# Point mutations in a minibinder against a Planctomycetota nucleotidyltransferase family protein

The target is a nucleotidyltransferase family protein from Planctomycetota: MVEFKIVGEELWARMERAVEKVNERLRKTVRILEDAKVPYAVVGGHAVRAWVAQVDEAALRTTQDVDILVRPNDFPAMKDAMIAAGFHHRKTLALDMFVEHPDASARDAVHVVFVGRIERAGDNPNPDIEPLSRSNDFQTVQLETLVFMKLNANRRKDQVHLLDLVSLGLIDQTWTERFPEPLRTRLIDLLNDPDG

The starting minibinder is: SRFRRAVFRELSSFSPEQRAELKAALRRILAARRAGGKGMSRLMRRRYNLTVQYFQLVADSVDDEDDLAQYEDPDDLLALAEEVLDEM

The predicted pose of the binder on its target:
């Protein structure tokens, strides 16, 4: 029997393609918005990746969703640009997203986050796009804005991202005074329990 | 758990040969990780990172934060995958 070296390459190549497909969606979306001159910022897990990558690429977490922060007044321009590029707009309840195919799952979508929206009762409104970071291949929110949004959302996933930022020294106890309640207390709690 | 079932479903889509190769790789990677990363080749580090990324995508598809809380450490994530492979 011949060695099965080709089988081993298929396994790892399969995993590489799955991970790369998420990166391709991000790059395509960014290119569309920049070509159309739509003000935007990458937020969520990909924004965390952009900041972490500046310190330690080994600490990166992969995320499937592409999350784009946009001002409500700029959304019609975003919608037009994405549709012209072949995306389909899907609106479910309070969510706006774009998918490359009509039968794509929400996991393969570009998710829209609106500046000023209150996502849940009692939350602070989503912050504005500005100030922007220009340190990567796309525009992201500045670190303070990202931390604000993660503290505001306060899901376990967001806490994990914040703890990564703490462990890498990107944020620390001096940051607690930057945020209003309840965000300040949430950050204090994370700093006091860094293992989660 | 929902995440364990998602991992099982994902691994069921692999061929038996792919599962055997992945299981063998995870055993070596996790043993090296428990030893503080000593003895990890460049290829092993690349495969560790890739496998973590892959199963983080699987985890991201599960909408159950309480279930996922156990697997925030990438090594625990990969240990679940190894455990599921052992049972298949």
């Amino acid at each position: 029997m011949v060695e099965f070296k080709i089988v081993g390459e298929e396994l790892w190549a399969r995993m590489e393609r799955a991970v790369e497909k998420v990166n391709e969606r991000l790059r395509k979306t960014v290119r569309i918005l920049e070509d159309a001159k739509v003000p935007y910022a990458v937020v969520g897990g990909h924004a965390v990746r952009a900041w972490v990558a500046q310190v330690d690429e080994a600490a990166l977490r992969t995320t499937q969703d592409v999350d784009i922060l946009v001002r409500p007044n700029d959304f019609p321009a975003m919608k037009d640009a994405m549709i012209a590029a072949g995306f389909h707009h899907r609106k479910t309840l309070a969510l706006d997203m774009f998918v490359e195919h009509p039968d794509a799952s929400a996991r393969d979508a570009v998710h829209v986050v609106f500046v000023g929206r209150i996502e849940r009762a009692g939350d602070n409104p989503n912050p504005d796009i500005e100030p922007l970071s220009r340190s990567n291949d796309f525009q992201t929110v500045q670190l303070e804005t990202l931390v604000f949004m993660k503290l505001n959302a306060n899901r376990r996933k967001d806490q994990v991202h914040l703890l990564d930022l703490v462990s890498l020294g990107l944020i620390d106890q001096t940051w607690t005074e930057r945020f209003p309640e309840p965000l300040r207390t949430r950050l204090i709690d994370l700093l006091n329990d860094p293992d989660g | 758990s929902r995440f364990r079932r998602a991992v099982f479903r994902e691994l069921s889509s692999f061929s038996p040969e792919q599962r055997a190769e992945l299981k063998a790789a995870l055993r070596r990677i996790l043993a090296a990780r428990r030893a503080g990363g000593k003895g990890m080749s460049r290829l092993m580090r690349r495969r560790y990172n890739l496998t973590v990324q892959y199963f983080q995508l699987v985890a991201d598809s599960v909408d159950d934060e309480d279930d996922l809380a156990q697997y925030e450490d990438p090594d625990d994530l990969l240990a679940l995958a190894e455990e599921v492979l052992d049972e298949m």

Every structure and binding effect described here is a computational prediction rather than a measurement.

1. When isoleucine in place of Gln56 is introduced into the starting design, our first incumbent, predicted binding is weakened. On binder helix 3, glutamine lies against target Arg61 and hydrogen bonds to the backbone of target Thr62. Isoleucine touches both residues, but its side chain cannot make that bond, which probably explains the loss. Binder Asp60 also loses its salt bridge to target Lys157. The mutation is dropped.

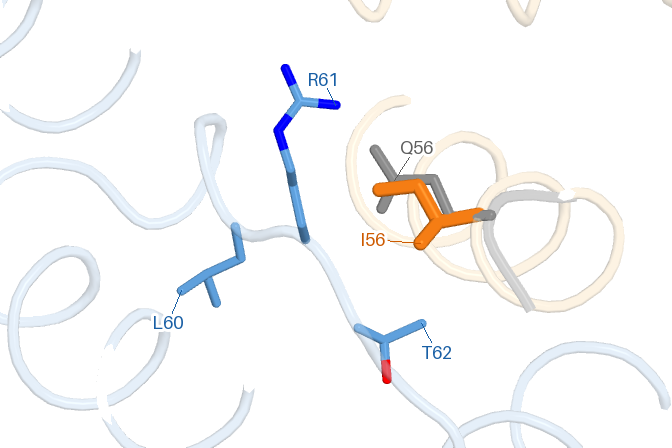
Isoleucine (orange) in place of Gln56 (gray), with target Leu60, Arg61 and Thr62 in blue. Each close-up shows one of several predicted models, with close polar atoms joined by dashes; the description keeps to bonds found in a majority of the models.

2. Note on arginine in place of Ser61: predicted binding stays put. This helix 3 serine already touches target Arg107. Arginine keeps the contact and adds a hydrogen bond through its own backbone, though bringing like charges together may offset any benefit. As with every tie, the incumbent stays.

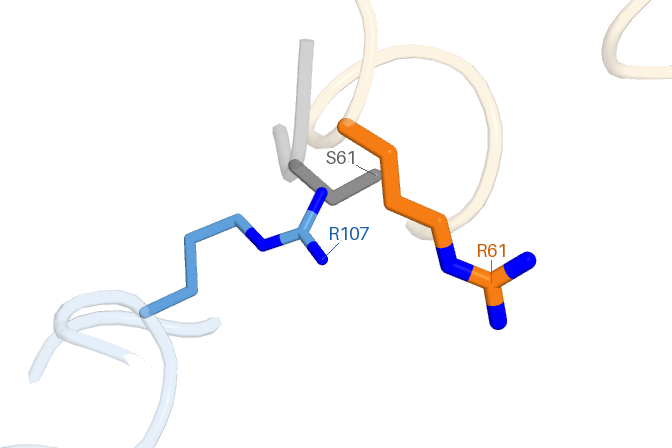
Arginine in place of Ser61, beside target Arg107.

3. The expected effect on affinity of serine in place of Ala25 is essentially none. Either small side chain on helix 2 rests against target Trp12. Elsewhere, binder Glu21 loses its hydrogen bond to that tryptophan and binder Asp60 its salt bridge, while binder Glu17 and Leu50 reach target Val7 and Val19, respectively. These shifts may roughly cancel.

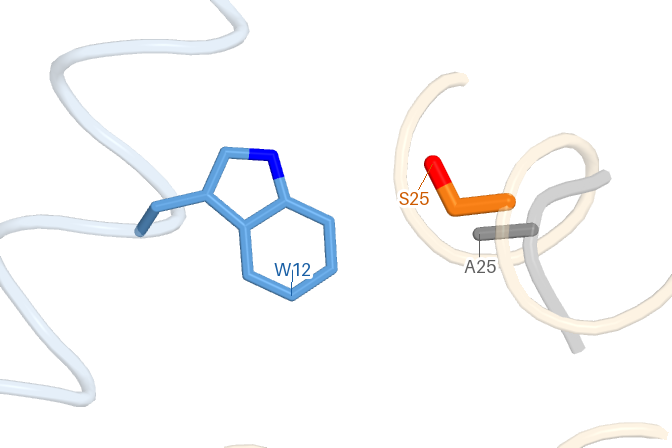
Serine in place of Ala25, beside target Trp12.

4. With glutamine in place of Glu17 in the incumbent, modelled binding is essentially unchanged. The helix 2 glutamate has no consistent partner on the target, and glutamine only grazes target Val7. Charge seems to matter little at this peripheral position.

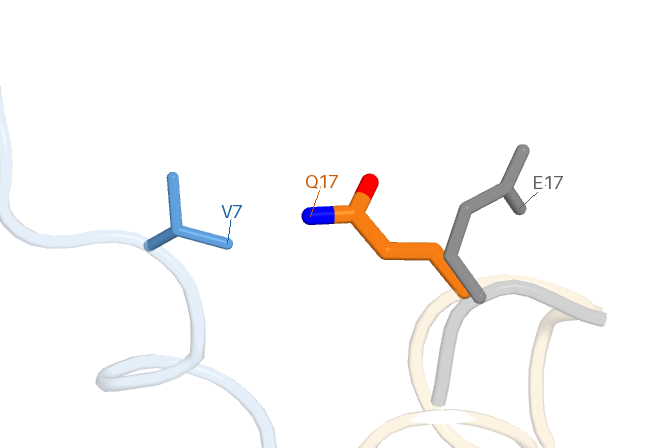
Glutamine in place of Glu17, with target Val7.

5. As for aspartate in place of Glu72, computed binding holds level. On helix 4, the shorter acid preserves both the salt bridge to target Arg156 and the hydrogen bond from its own backbone to target Arg61. It no longer reaches target Val160, apparently at little cost.

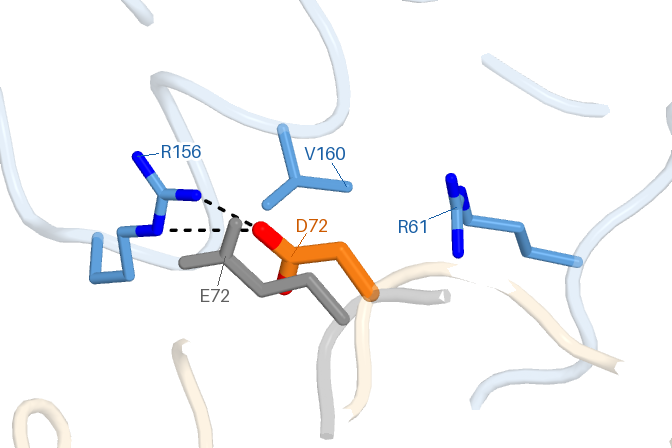
Aspartate in place of Glu72, with target Arg61, Arg156 and Val160.

6. The predicted effect of serine in place of Asp60 is negligible. The helix 3 aspartate hydrogen bonds to the backbone of target Gln64 and pairs with target Lys157, but also sits near the negative charge of target Asp65. Serine merely brushes target Gln64 and Arg107. Plausibly, giving up an attraction and a repulsion together leaves the balance where it was.

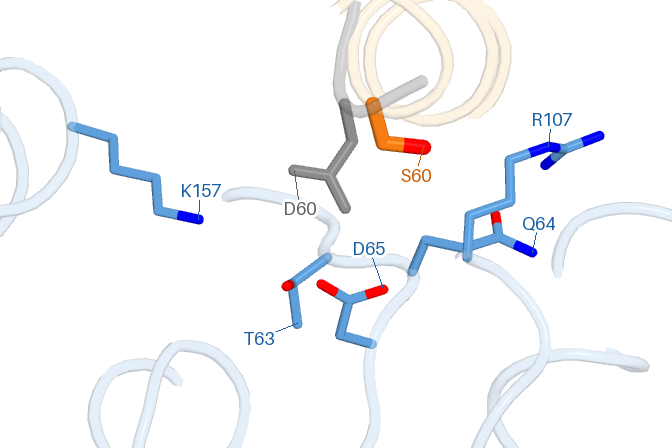
Serine in place of Asp60, with target Gln64, Asp65, Arg107 and Lys157.

7. When valine is introduced in place of Phe14, predicted binding remains about the same. From the loop after helix 1, phenylalanine covers target Leu11, Arg14 and Met15, whereas valine hardly reaches Arg14. Binder Thr51 meanwhile settles against target Trp12 and Met15, which may compensate for the missing ring. The incumbent keeps phenylalanine.

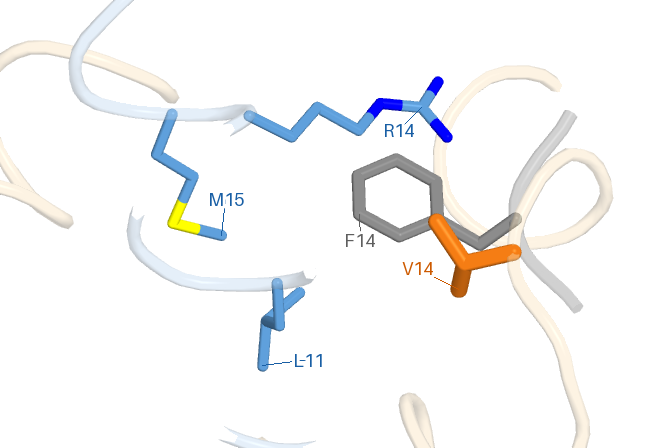
Valine in place of Phe14, with target Leu11, Arg14 and Met15.

8. Note on serine in place of Glu72: predicted binding goes up. Serine retains the backbone hydrogen bond to target Arg61 but gives up the salt bridge to target Arg156 and the contact with target Val160. Binder Leu68 now meets target Lys157, and binder Glu65 leaves target Arg155. Since aspartate here is neutral, the benefit may come from shedding the charge or shrinking further, letting helix 4 sit differently. This mutant becomes the incumbent.

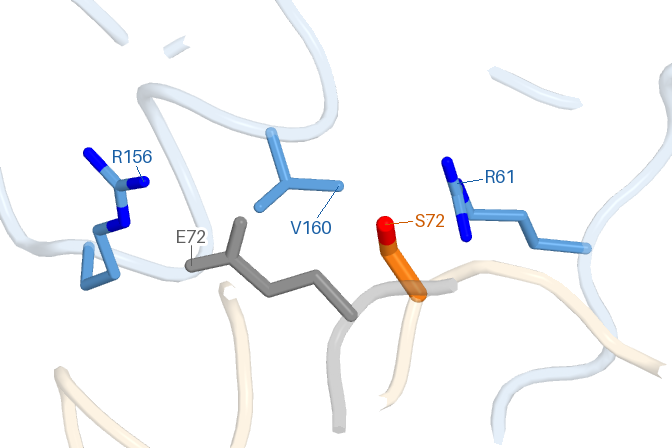
Serine in place of Glu72, with target Arg61, Arg156 and Val160.

9. The expected effect on affinity of histidine in place of Gln53 is detrimental. Both side chains extend from helix 3 to target Val19 and Thr62, and histidine even adds a hydrogen bond to Thr62. The contacts do not explain the loss, although a rigid ring may fit less comfortably than a flexible amide. Glutamine stays.

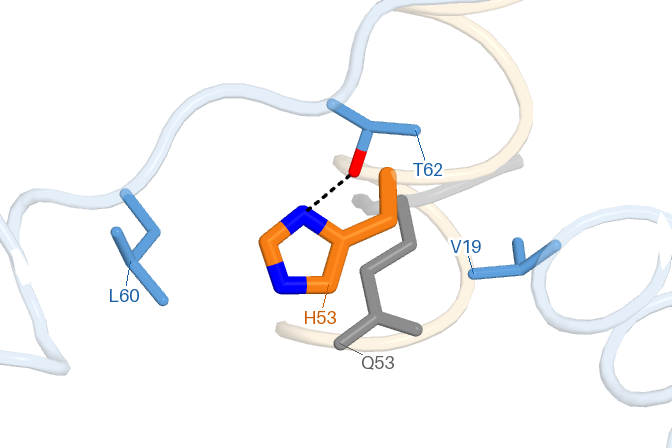
Histidine in place of Gln53, with target Val19, Leu60 and Thr62.

10. When lysine in place of Gln56 enters the incumbent, modelled binding is greatly weakened. Glutamine by now hydrogen bonds to both the backbone and the side chain of target Thr62 while leaning on target Arg61. Lysine only skims target Thr62 and Gln64. Further away, binder Leu50 loses target Trp12, and target Lys157 loses its salt bridge with binder Asp60 and its contact with binder Leu68. A positive charge near target Arg61, added to the missing bonds, probably unsettles the whole fit. The mutation is discarded.

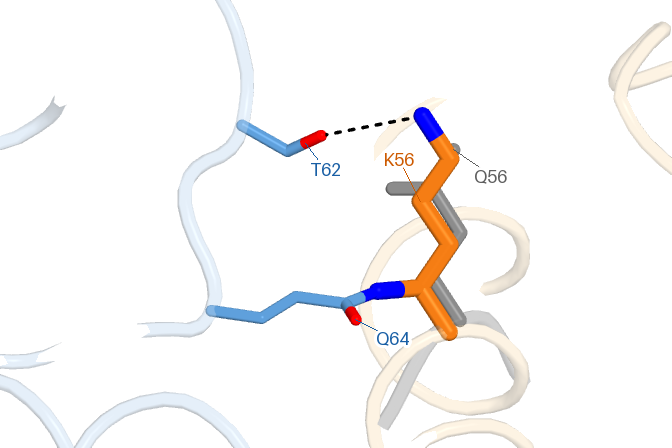
Lysine in place of Gln56, with the old binder overlaid on the new pose, beside target Thr62 and Gln64.

11. As for aspartate in place of Glu65, predicted binding stays put. The glutamate, in the loop before helix 4, lies along target Arg156, which the shorter acid scarcely reaches. Binder Leu68 also parts from target Lys157. Neither contact appears essential, and the incumbent stands.

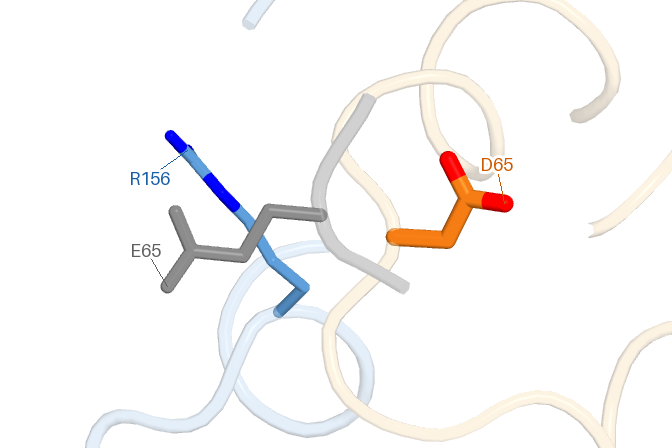
Aspartate in place of Glu65, beside target Arg156.

12. The computed effect of tyrosine in place of Gln53 is unfavorable. Tyrosine keeps the contacts with target Val19 and Thr62 and extends to target Leu60. As with histidine, added contact accompanies a poorer result, which strengthens the inference that this site dislikes aromatic rings. Glutamine stays again.

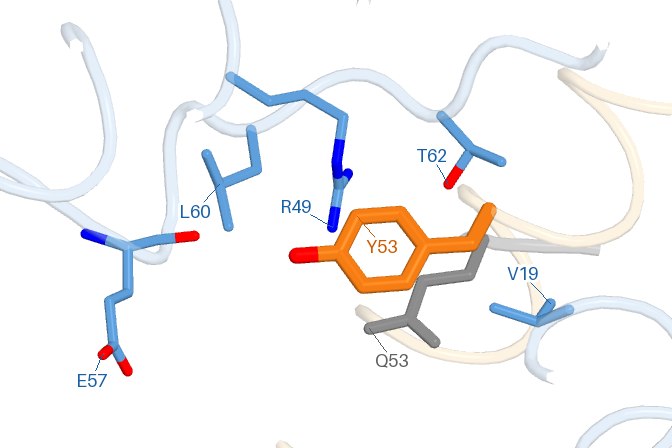
Tyrosine in place of Gln53, with target residues including Val19, Leu60 and Thr62.

13. With glutamate in place of Arg2 in the incumbent, predicted binding is weakened. Neither residue, at the start of helix 1, makes lasting contact with the target. Binder Leu68 loses target Lys157, but that also happens without penalty in mutant 11, so the contacts leave this result unexplained. The charge reversal is not kept.

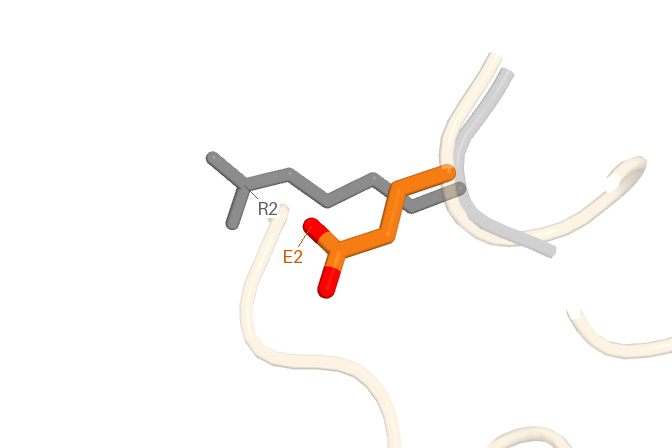
Glutamate in place of Arg2, with no target residue near enough to draw.

14. Note on arginine in place of Ala69: modelled binding goes up. Alanine on helix 4 only just reaches target Arg156. Arginine stretches along target Arg156 and Gln159, hydrogen bonding to Gln159 and to the backbone of target Asp193 and Pro194. Its length and its guanidinium group suit those carbonyl oxygens, the likely source of the gain. Binder Asp64 also engages target Arg155 and the backbone of target Arg156, while binder Asp60 gains contact with target Thr63 and loses its salt bridge. This mutant, which also carries Ser72, becomes the incumbent.

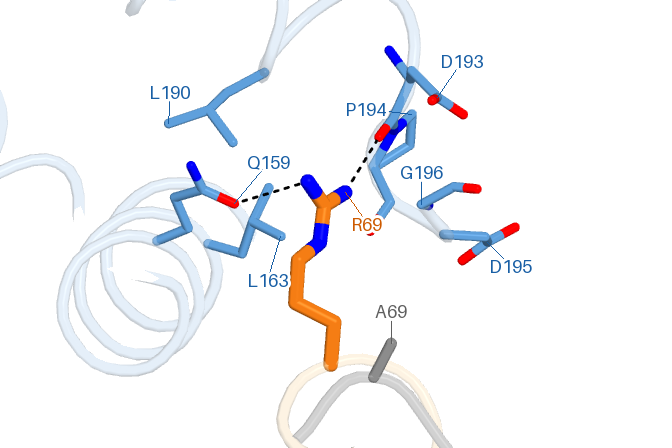
Arginine in place of Ala69, with target residues including Gln159, Asp193 and Pro194.

15. No real effect on affinity is expected from isoleucine in place of Thr51. The helix 3 threonine is at the edge of contact with target Trp12 and Met15. Isoleucine sits more firmly against Trp12, but binder Leu22 loses that same ring, so one hydrophobic contact may simply replace another. Binder Asp64 also slips off target Arg155. Threonine stays.

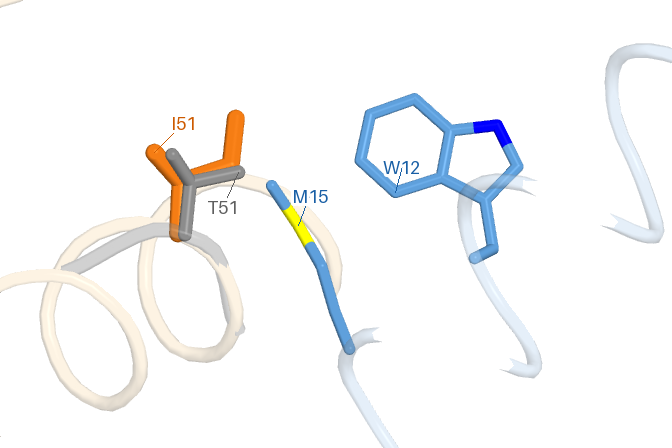
Isoleucine in place of Thr51, with target Trp12 and Met15.

16. When glutamate is introduced in place of Gln56, predicted binding is weakened. Glutamate reproduces the contacts with target Arg61 and Thr62, hydrogen bonds included, although binder Leu22 loses target Trp12. The local contacts therefore offer no explanation. One possibility is that a charged group costs more to remove from water than a neutral amide does. The incumbent is retained.

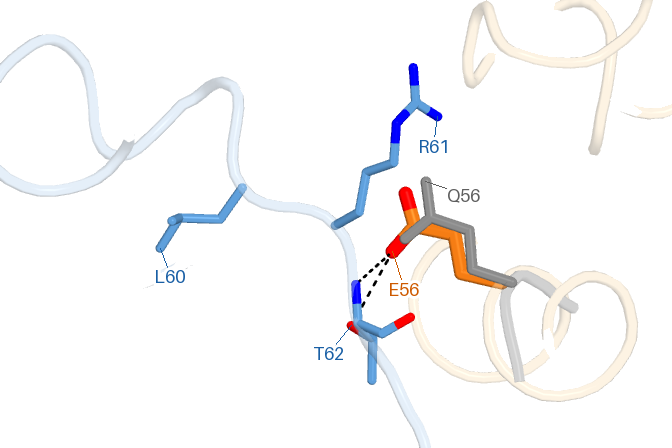
Glutamate in place of Gln56, with target Leu60, Arg61 and Thr62.

The best design overall is mutant 14, with arginine in place of Ala69 and serine in place of Glu72. It is predicted to bind far better than the starting design, and its interface is modelled with confidence.

Its sequence is: SRFRRAVFRELSSFSPEQRAELKAALRRILAARRAGGKGMSRLMRRRYNLTVQYFQLVADSVDDEDDLRQYSDPDDLLALAEEVLDEM

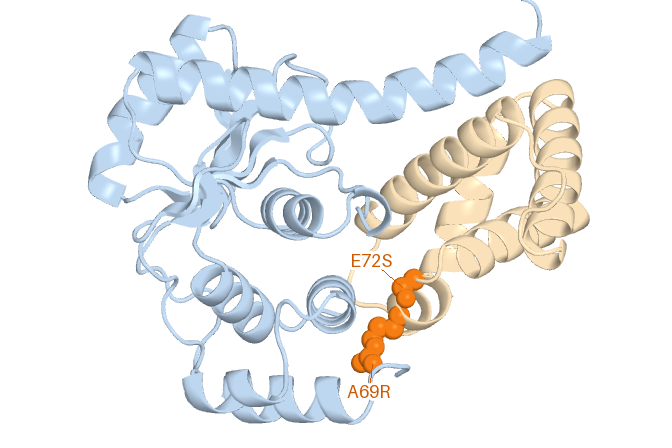
The final complex, with the target in pale blue, the binder in pale orange and the changed side chains as orange spheres.

So what does this target want? The predictions favor a largely hydrophobic face against the target helix bearing Leu11, Trp12, Met15 and Val19. Binder Phe14, Leu22, Leu50, Tyr54 and Leu57 supply much of it, though of these only position 14 is tested, and it tolerates valine. Against the target loop at Arg61 and Thr62, they favor neutral, flexible amides: glutamine at binder position 56 for its hydrogen bonds, and glutamine at 53. On binder helix 4, they favor a long hydrogen bond donor at 69, reaching target Gln159 and the backbone near the target's C terminus, together with a small uncharged serine at 72.

The predictions argue against aromatic rings at binder position 53, glutamate at 2, and isoleucine, glutamate or especially lysine at 56. Binder positions 17, 25, 51, 60, 61 and 65 accept the mutations tried without clear gain. Salt bridges need not be preserved for their own sake, since both predicted improvements come with the loss of one.